Student: The target is a DinB family protein from an Ignavibacteria bacterium, and the binder is a nanobody. Both chains are numbered straight through from their first residue.
Target sequence: MAAKFRKGVKGALLDEYQNAVNDLKKNISDINETDLKIISGHKTSNKDCVSVQSVLTHVVLCGYNYMTMIDIHKGNSDSPWPKRVFFNTIKEYNSALDRMFDHTVKTFDKVAESEMYEPDPAKKILTGWGQLYDYEQLMEHAIVHISRHRRQIQKFIQDRK
Starting nanobody: QVQLQESGGGLVQPGGSLRLSCSASGSNISSMVMGWYRQALGKQRELVANIFSGGITRYIDSVKGRFTISRDNAKNMVYLQMNSLKPEDTAVYFCNAIKLSATPDEGPDYYWGQGTQVTVSS

In silico complex, binder last:
């Protein structure tokens, strides 16, 4: 069976983001509920990322934050910022990651291929931390962000052994 | 935390000028991204202009060269000078404050005023 893939630059970036989500889900598949909550991240710069649970909650939150930034950029200035939600099981986090990715696909249905690259700073997305990104840059950022947190979780698991 | 109050709206003829003011209270705006948005009847609210804490500004294409955003951090004020007004500029104008997240990838805090009506009509 041939693998399906999305077309264009938008499609390629969505495929890479889906791969990053799947890699994260694979890396957490053996974590039990007790291990989910163990405090391990005492050297992190983000105090909200001190356990596998808090890192996963953070990843899901950030995935929705990027899409809210897009919604506001496209004129939906009343779009509510997502709230942090903690789950107690890996199954729940897998479902949350899938819903986050599905939401990302639906948001990008509103973004034309021609809009992906934008050199004019006045037309770029203002991120919540003050950087100006086009859609390509925001997707690249999202892919790197989830991959960095996957490695953070790997280190938490390693350090327990 | 920050409360925003707009003033200076009104009725003006095409080609005229208005100066909108936004008074902020409750917090200092010096580190915030300030902006003006507008909402015409039956339309979604849209960005008009931003001004960053360092003074960099952004404008949508339809207002470039006609509108100027400025800030006075000492007075906790933001302004929108609107020149060469056109009927399509008719809208409720909202002052906006964005408290940027110190943590990358997290969302900011958005604050809105109640709006001031600008009407450009013969």
């Amino acid at each position: 069976m041939a693998a399906k893939f999305r077309k264009g630059v938008k499609g390629a970036l969505l495929d890479e983001y889906q791969n990053a989500v799947n890699d994260l889900k694979k890396n957490i598949s053996d974590i039990n509920e007790t291990d989910l909550k163990i405090i391990s991240g005492h050297k992190t710069s983000n105090k909200d990322c001190v356990s596998v649970q808090s890192v996963l909650t953070h990843v899901v939150l950030c995935g929705y934050n990027y899409m809210t930034m897009i919604d506001i950029h496209k004129g939906n200035s009343d779009s509510p910022w997502p709230k942090r939600v903690f789950f107690n099981t890996i199954k729940e986090y897998n479902s949350a990651l899938d819903r986050m990715f599905d939401h990302t696909v639906k948001t990008f249905d509103k973004v034309a291929e021609s809009e992906m690259y934008e050199p004019d700073p006045a037309k770029k997305i203002l991120t919540g931390w003050g950087q100006l990104y086009d859609y390509e840059q925001l997707m690249e950022h999202a892919i790197v962000h989830i991959s960095r947190h996957r490695r953070q979780i790997q280190k938490f698991i390693q350090d327990r052994k | 935390q920050v409360q925003l109050q707009e003033s200076g709206g009104g009725l003006v003829q095409p080609g005229g000028s208005l100066r909108l003011s936004c008074s902020a209270s409750g917090s200092n705006i010096s580190s915030m991204v300030m902006g003006w948005y507008r909402q015409a009847l039956g339309k979604q609210r849209e960005l008009v202009a931003n001004i960053f804490s360092g003074g960099i500004t952004r404008y949508i294409d339809s207002v470039k060269g006609r509108f100027t955003i400025s800030r006075d951090n000492a007075k906790n004020m933001v302004y929108l000078q609107m020149n060469s007004l056109k009927p399509e500029d008719t809208a409720v104008y909202f002052c906006n404050a964005i408290k940027l997240s110190a943590t990358p990838d997290e969302g900011p805090d958005y604050y809105w005023g109640q709006g001031t009506q600008v009407t450009v009509s013969s």
Nobody has measured binding here: the structures and the effects of every replacement are computed by a structure prediction model.

Student: Start with P104 in CDR3, which only grazes the target's W129. Is P104->E predicted to be harmful or helpful to the complex?

Tutor: Helpful, by prediction, so this mutant becomes the best design so far. E104's side chain hydrogen-bonds to the target's Y66 and H141 and lies against W129 and H141, while its backbone hydrogen-bonds to N65. Next door, the binder's D105 swaps its contacts with C62 and Y66 for ones with H58. A likely reason is that glutamate offers this polar pocket a charged, hydrogen-bonding group, which proline lacks.

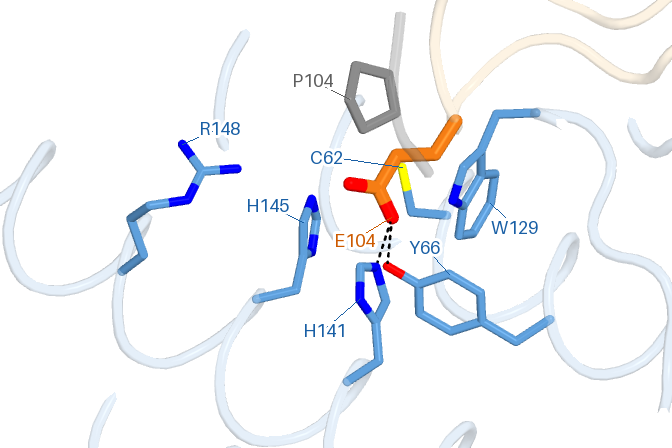
P104->E in close-up, with the old side chain gray, the new one orange and target residues C62, Y66, W129, H141, H145 and R148 in blue. Only one of the repeated predictions is pictured each time, with dashes for its possible hydrogen bonds; some don't hold up in repeat predictions, and the text doesn't count them.

Student: Now the same position again, with an aromatic ring in place of the acid. If you tried E104->Y in the binder, what outcome for binding would you anticipate?

Tutor: A decline, according to the model, so E104 stays. Y104 still rests on W129 but loses the hydrogen bonds to N65, Y66 and H141. D105 picks up C62 and H145, yet the binder's K64 loses its salt bridge with D120, and S101's side chain lets go of the G128 backbone. Tyrosine has no negative charge, and that may be what this spot misses.

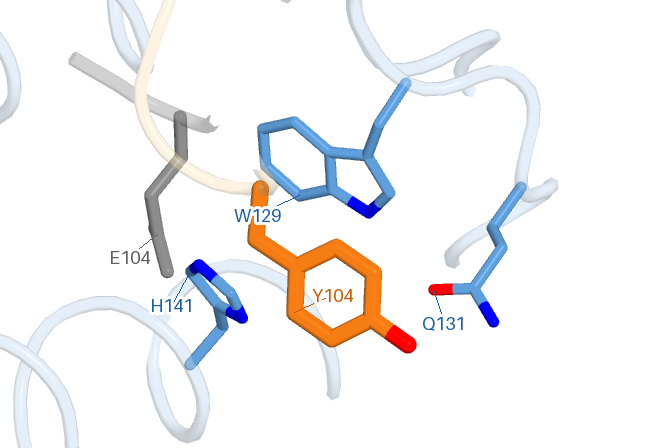
E104->Y in close-up, with the old binder laid onto the new pose and target residues W129, Q131 and H141 drawn.

Student: Two CDR3 residues change together next: L100, which sits against W129 and G130, and G107, which is only loosely near W81. Does the pair L100->Y and G107->T weaken the predicted interaction between binder and target?

Tutor: Yes, it weakens it greatly in the prediction, and the best design so far is unchanged. The model can't place this mutant on the target with any confidence, so there are no new contacts to read. Nor can we tell which replacement does the damage. Both add bulk, which the loop may not accommodate, but that is only a guess.

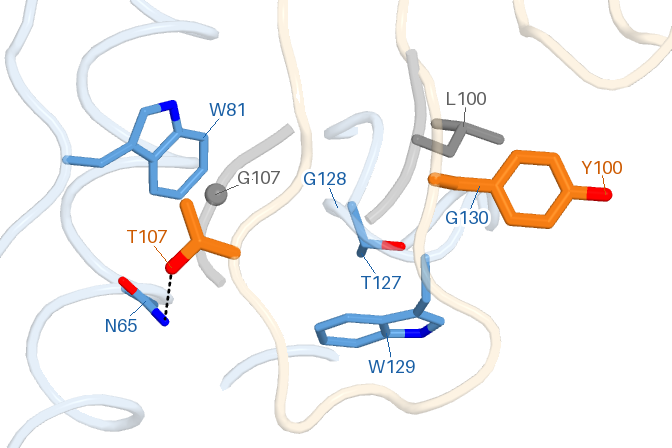
L100->Y and G107->T in close-up, with target residues N65, W81, T127, G128, W129 and G130 drawn.

Student: Move to CDR2. R58's side chain hydrogen-bonds to the backbone of the target's P121 and K124 and lies along A122 and L132. Would the R58->Y variant be a stronger or a weaker candidate for binding the target?

Tutor: Weaker, the model suggests, so R58 is kept. Y58 still covers A122 and L132 and adds P121, but both hydrogen bonds to the target's backbone are gone. S101's side-chain hydrogen bond to the G128 backbone disappears too. Arginine's long, polar end probably matters more here than extra aromatic surface.

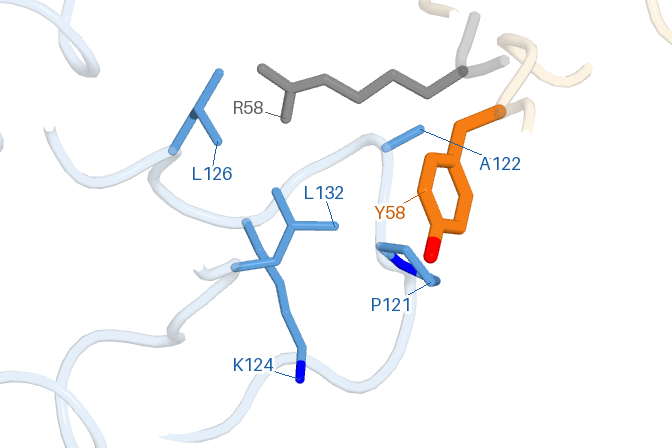
R58->Y in close-up, with target residues P121, A122, K124, L126 and L132 drawn.

Student: T103, in CDR3 just before E104, has no steady contact with the target. Is T103->I expected to impair binding?

Tutor: No; predicted binding is left about as it was, and T103 remains in the best design so far. I103 itself merely comes near N46. Around it, contacts are traded: D105 gains C62 and a hydrogen bond to Y66, and R45 gains S77, while E104 loses its hydrogen bonds to N65 and Y66, and S101 loses its side-chain one to G128. Those gains and losses may roughly cancel.

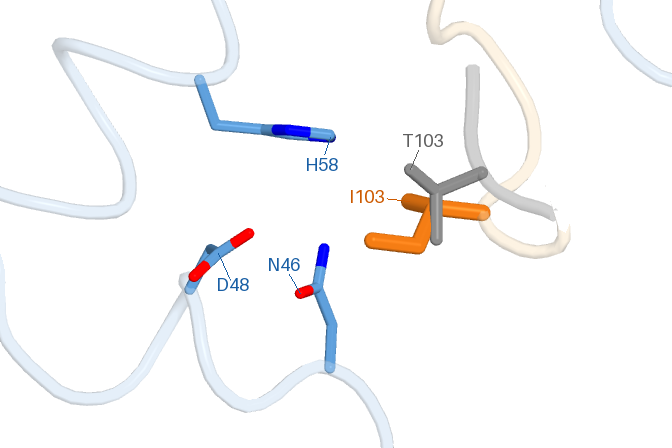
T103->I in close-up, with target residues N46, D48 and H58 drawn.

Student: I98 lies near the start of CDR3 and just brushes the target's L126. Is I98->Y harmful or helpful to the modelled complex?

Tutor: Harmful, and by a wide margin in the prediction, so I98 stays. The contacts don't explain it. Y98 gains side-chain hydrogen bonds to the backbone of L126 and T127 and rests on L126, T127 and G128; the only listed loss is R58's contact with A122. The larger ring may carry a cost that a contact list doesn't show. New contacts alone don't guarantee a better design.

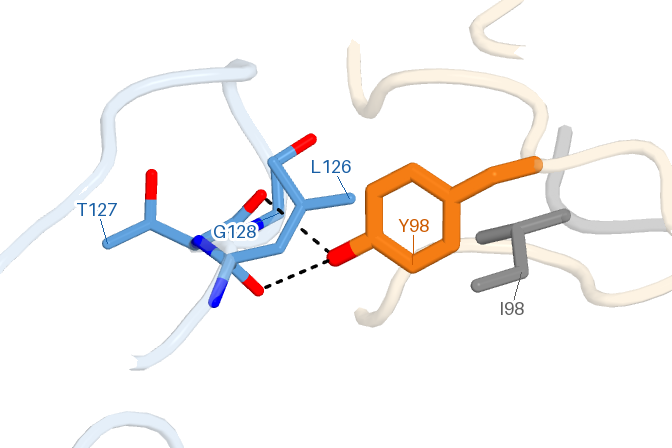
I98->Y in close-up, with target residues L126, T127 and G128 drawn.

Student: S101 in CDR3 meets G128 twice, once backbone to backbone and once through its side chain. If you tried S101->H, what outcome for binding would you anticipate?

Tutor: A decline, as the model has it, and S101 is retained. H101 keeps the backbone pairing with G128 but not the side-chain hydrogen bond. Its neighbour L100 now touches G128 instead of W129. Histidine is much larger than serine, and that size may be what disturbs this close approach.

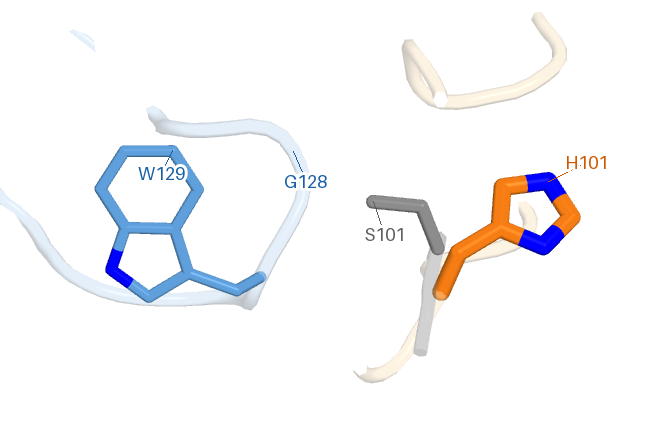
S101->H in close-up, with target residues G128 and W129 drawn.

Student: Another CDR3 pair: E106, now only loosely near N65, and G107, loosely near W81. Does combining E106->M with G107->P weaken the predicted interaction?

Tutor: No, the interaction is predicted to tighten, and this mutant is the new best design so far. P107 now lies firmly against W81, while M106 stays only loosely near N65 and R84. E104 also gains contact with C62. Proline offers an aromatic ring more nonpolar surface than glycine does, which may help, but the two replacements arrive together and can't be credited separately.

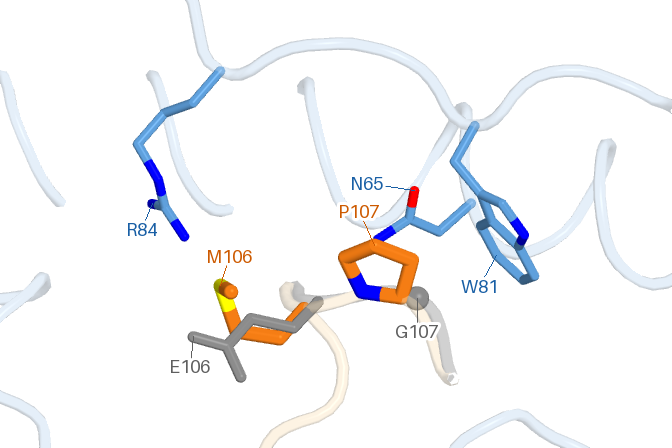
E106->M and G107->P in close-up, with target residues N65, W81 and R84 drawn.

Student: Next, F52 in CDR2, which sits on L126 and L132, changes along with E104. Would the F52->Y and E104->D variant be a stronger or a weaker candidate?

Tutor: Much weaker, by prediction, so both original residues stay. Y52 keeps L126 but loses L132. D104 keeps only W129, giving up C62, Y66, H141, H145 and the backbone hydrogen bond to N65. Aspartate has glutamate's charge on a shorter side chain, so reach may be the problem at 104, though F52->Y could share the blame.

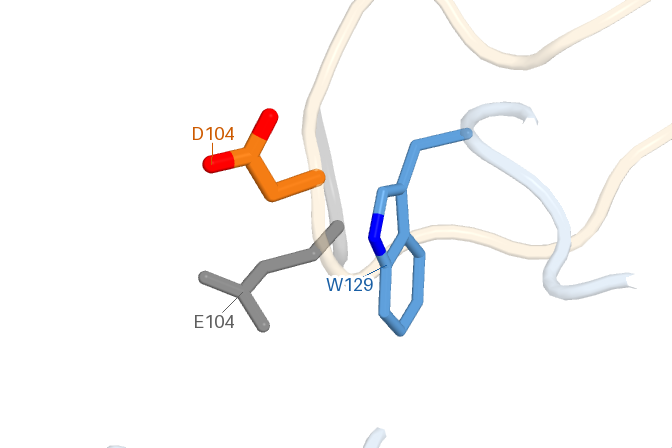
E104->D in close-up, with the old binder laid onto the new pose and target residue W129 drawn.

Student: In the best design so far, D105 in CDR3 touches H58 and L61, hydrogen-bonds to H58 and, through its backbone, to N65, and forms a salt bridge with R84. The target's acidic D48 is also close. Does D105->R impair predicted binding?

Tutor: Yes, binding is predicted to be impaired, and D105 stays. R105 does form a salt bridge with D48 and a hydrogen bond to N46, but the salt bridge with R84 and the contact with L61 are lost. E104 also loses C62 and its backbone hydrogen bond to N65. Reversing the charge wins one acidic partner, and apparently that doesn't repay what is given up.

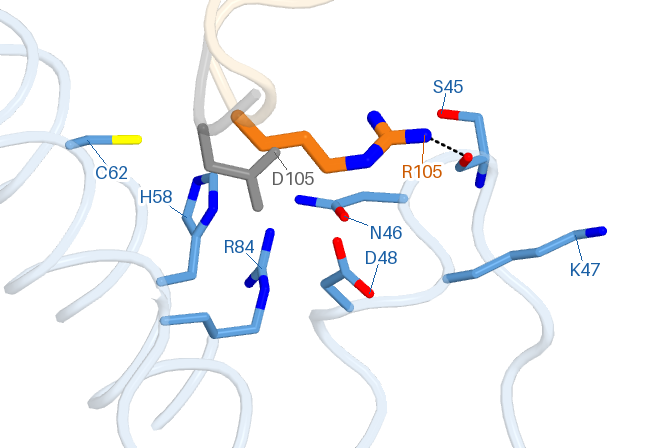
D105->R in close-up, with target residues S45, N46, K47, D48, H58, C62 and R84 drawn.

Student: What about R58->M in CDR2 together with D105->T in CDR3? Is that harmful or helpful to the complex?

Tutor: Harmful, and severely so in the prediction; neither replacement is carried forward. The model finds no reliable placement for this mutant, so its contacts can't be read. Both replacements remove a charge, and R58 and D105 each make polar contacts in the best design so far. That may be the cause, but the two effects can't be separated.

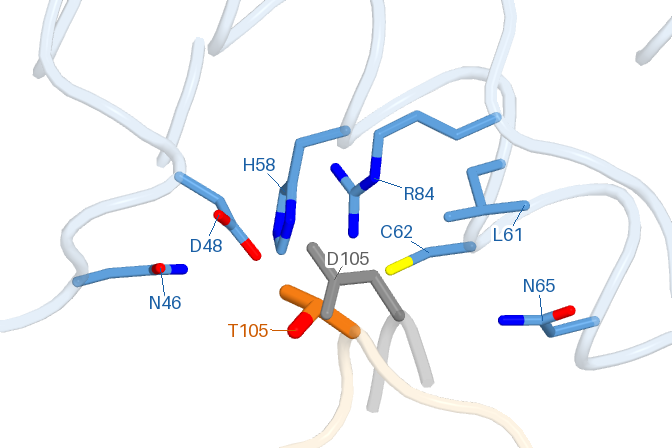
D105->T in close-up, with target residues N46, D48, H58, L61, C62, N65 and R84 drawn.

Student: T103->I again, this time with M106 and P107 already in the loop. What outcome for binding would you anticipate?

Tutor: An improvement, the model says, so I103 joins the best design so far. I103 barely reaches W129, so its own contacts don't account for the gain. The shift is next door: D105 gains C62 and Y66, including a hydrogen bond to Y66, while E104 gives up C62, Y66 and its backbone hydrogen bond to N65. The same replacement looked neutral earlier, so its effect seems to depend on the surrounding loop.

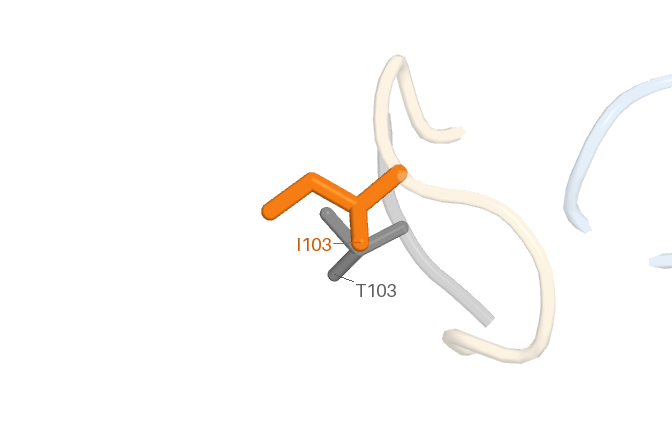
T103->I in close-up, with no target residue close enough to be drawn.

Student: D105 now touches C62, Y66 and H145 and hydrogen-bonds to Y66, H141 and H145, while A102 has no steady contact. Does the pair A102->S and D105->G weaken the interaction?

Tutor: No, the predicted interaction is essentially unaffected, and the best design so far stands. That is surprising, because G105 keeps only the backbone hydrogen bond to N65. Elsewhere E104 gains a salt bridge with R148, I103 reaches N46 and M106 reaches H58, while Y110 loses I72. The new contacts may compensate for the lost side chain.

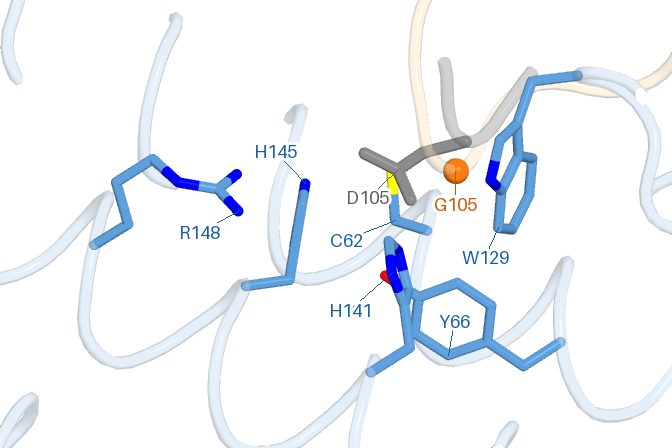
D105->G in close-up, with target residues C62, Y66, W129, H141, H145 and R148 drawn.

Student: Back to S101, which now holds G128 through backbone pairing alone. Would the S101->N variant be a stronger or a weaker candidate?

Tutor: Neither; it is predicted to be equivalent, and S101 stays. N101 keeps the backbone pairing. The one other change is that the binder's D61 no longer sits close to the like-charged D120. Asparagine is still fairly small and polar, which probably explains why it is tolerated.

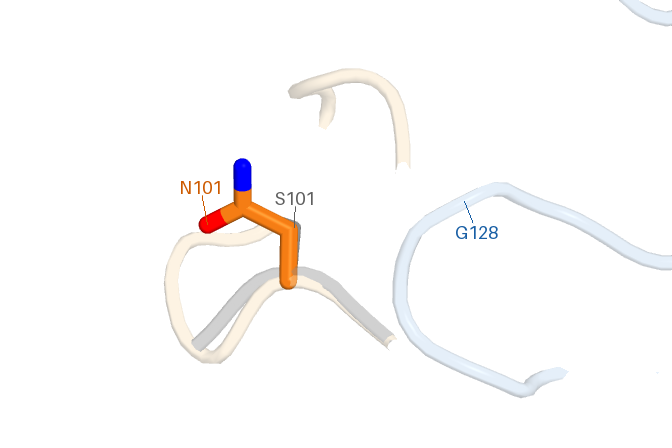
S101->N in close-up, with target residue G128 drawn.

Student: And a large aromatic side chain there? Does S101->F impair predicted binding?

Tutor: Yes, binding is predicted to be badly impaired, so S101 is kept. F101 still pairs with G128 through its backbone, and R58, I98 and L100 gain contacts with P121, L126 and G128. But R58 loses its hydrogen bond to the K124 backbone, D61 its salt bridge with K123, and D105 its backbone hydrogen bond to N65. The ring's bulk probably upsets the neighbours.

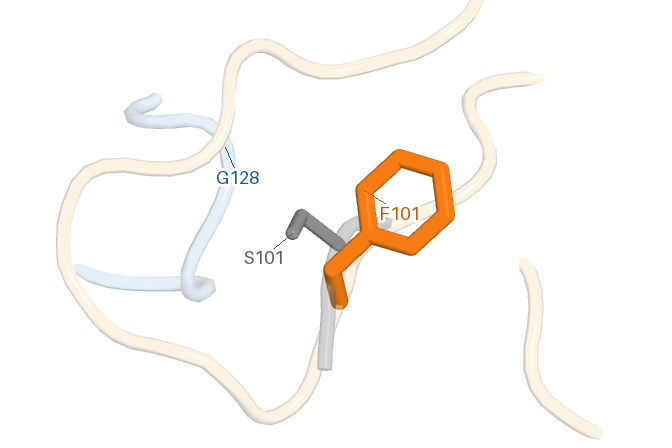
S101->F in close-up, with target residue G128 drawn.

Student: So which design comes out on top?

Tutor: The one carrying P104->E, E106->M, G107->P and T103->I. It is predicted to be far better than the start, with moderate confidence in its interface.
Final nanobody: QVQLQESGGGLVQPGGSLRLSCSASGSNISSMVMGWYRQALGKQRELVANIFSGGITRYIDSVKGRFTISRDNAKNMVYLQMNSLKPEDTAVYFCNAIKLSAIEDMPPDYYWGQGTQVTVSS

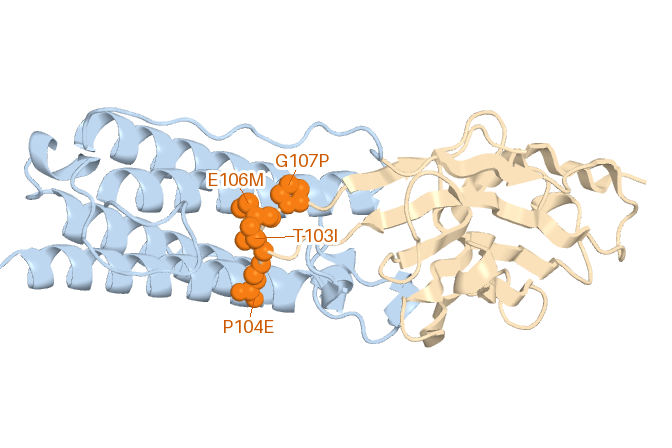
The whole final complex, with the target pale blue, the binder pale orange and the side chains that differ from the start shown as orange spheres.

Student: What does this target want from a binder?

Tutor: The predictions favor a CDR3 with an acid at 104, near Y66, W129 and H141. Glutamate beats proline and tyrosine there; aspartate also does badly, though only tested alongside F52->Y. At 105, aspartate is favored over arginine, but glycine with A102->S breaks even, so the acid is helpful rather than proven essential.

At 101, keep the side chain small: serine and asparagine are equivalent, histidine is worse and phenylalanine much worse. Keep isoleucine at 98, where tyrosine fares badly. Leucine at 100 is the safer choice, since tyrosine there fails in company with G107->T. Methionine at 106 and proline at 107 are favored as a pair, with proline against W81. Isoleucine at 103 helps only once that pair is present.

In CDR2, keep arginine at 58 for the backbone of P121 and K124, and phenylalanine at 52 for L126 and L132, though F52 is never tested alone. Above all, avoid adding bulk where CDR3 runs close to G128, and don't judge a replacement by its count of new contacts.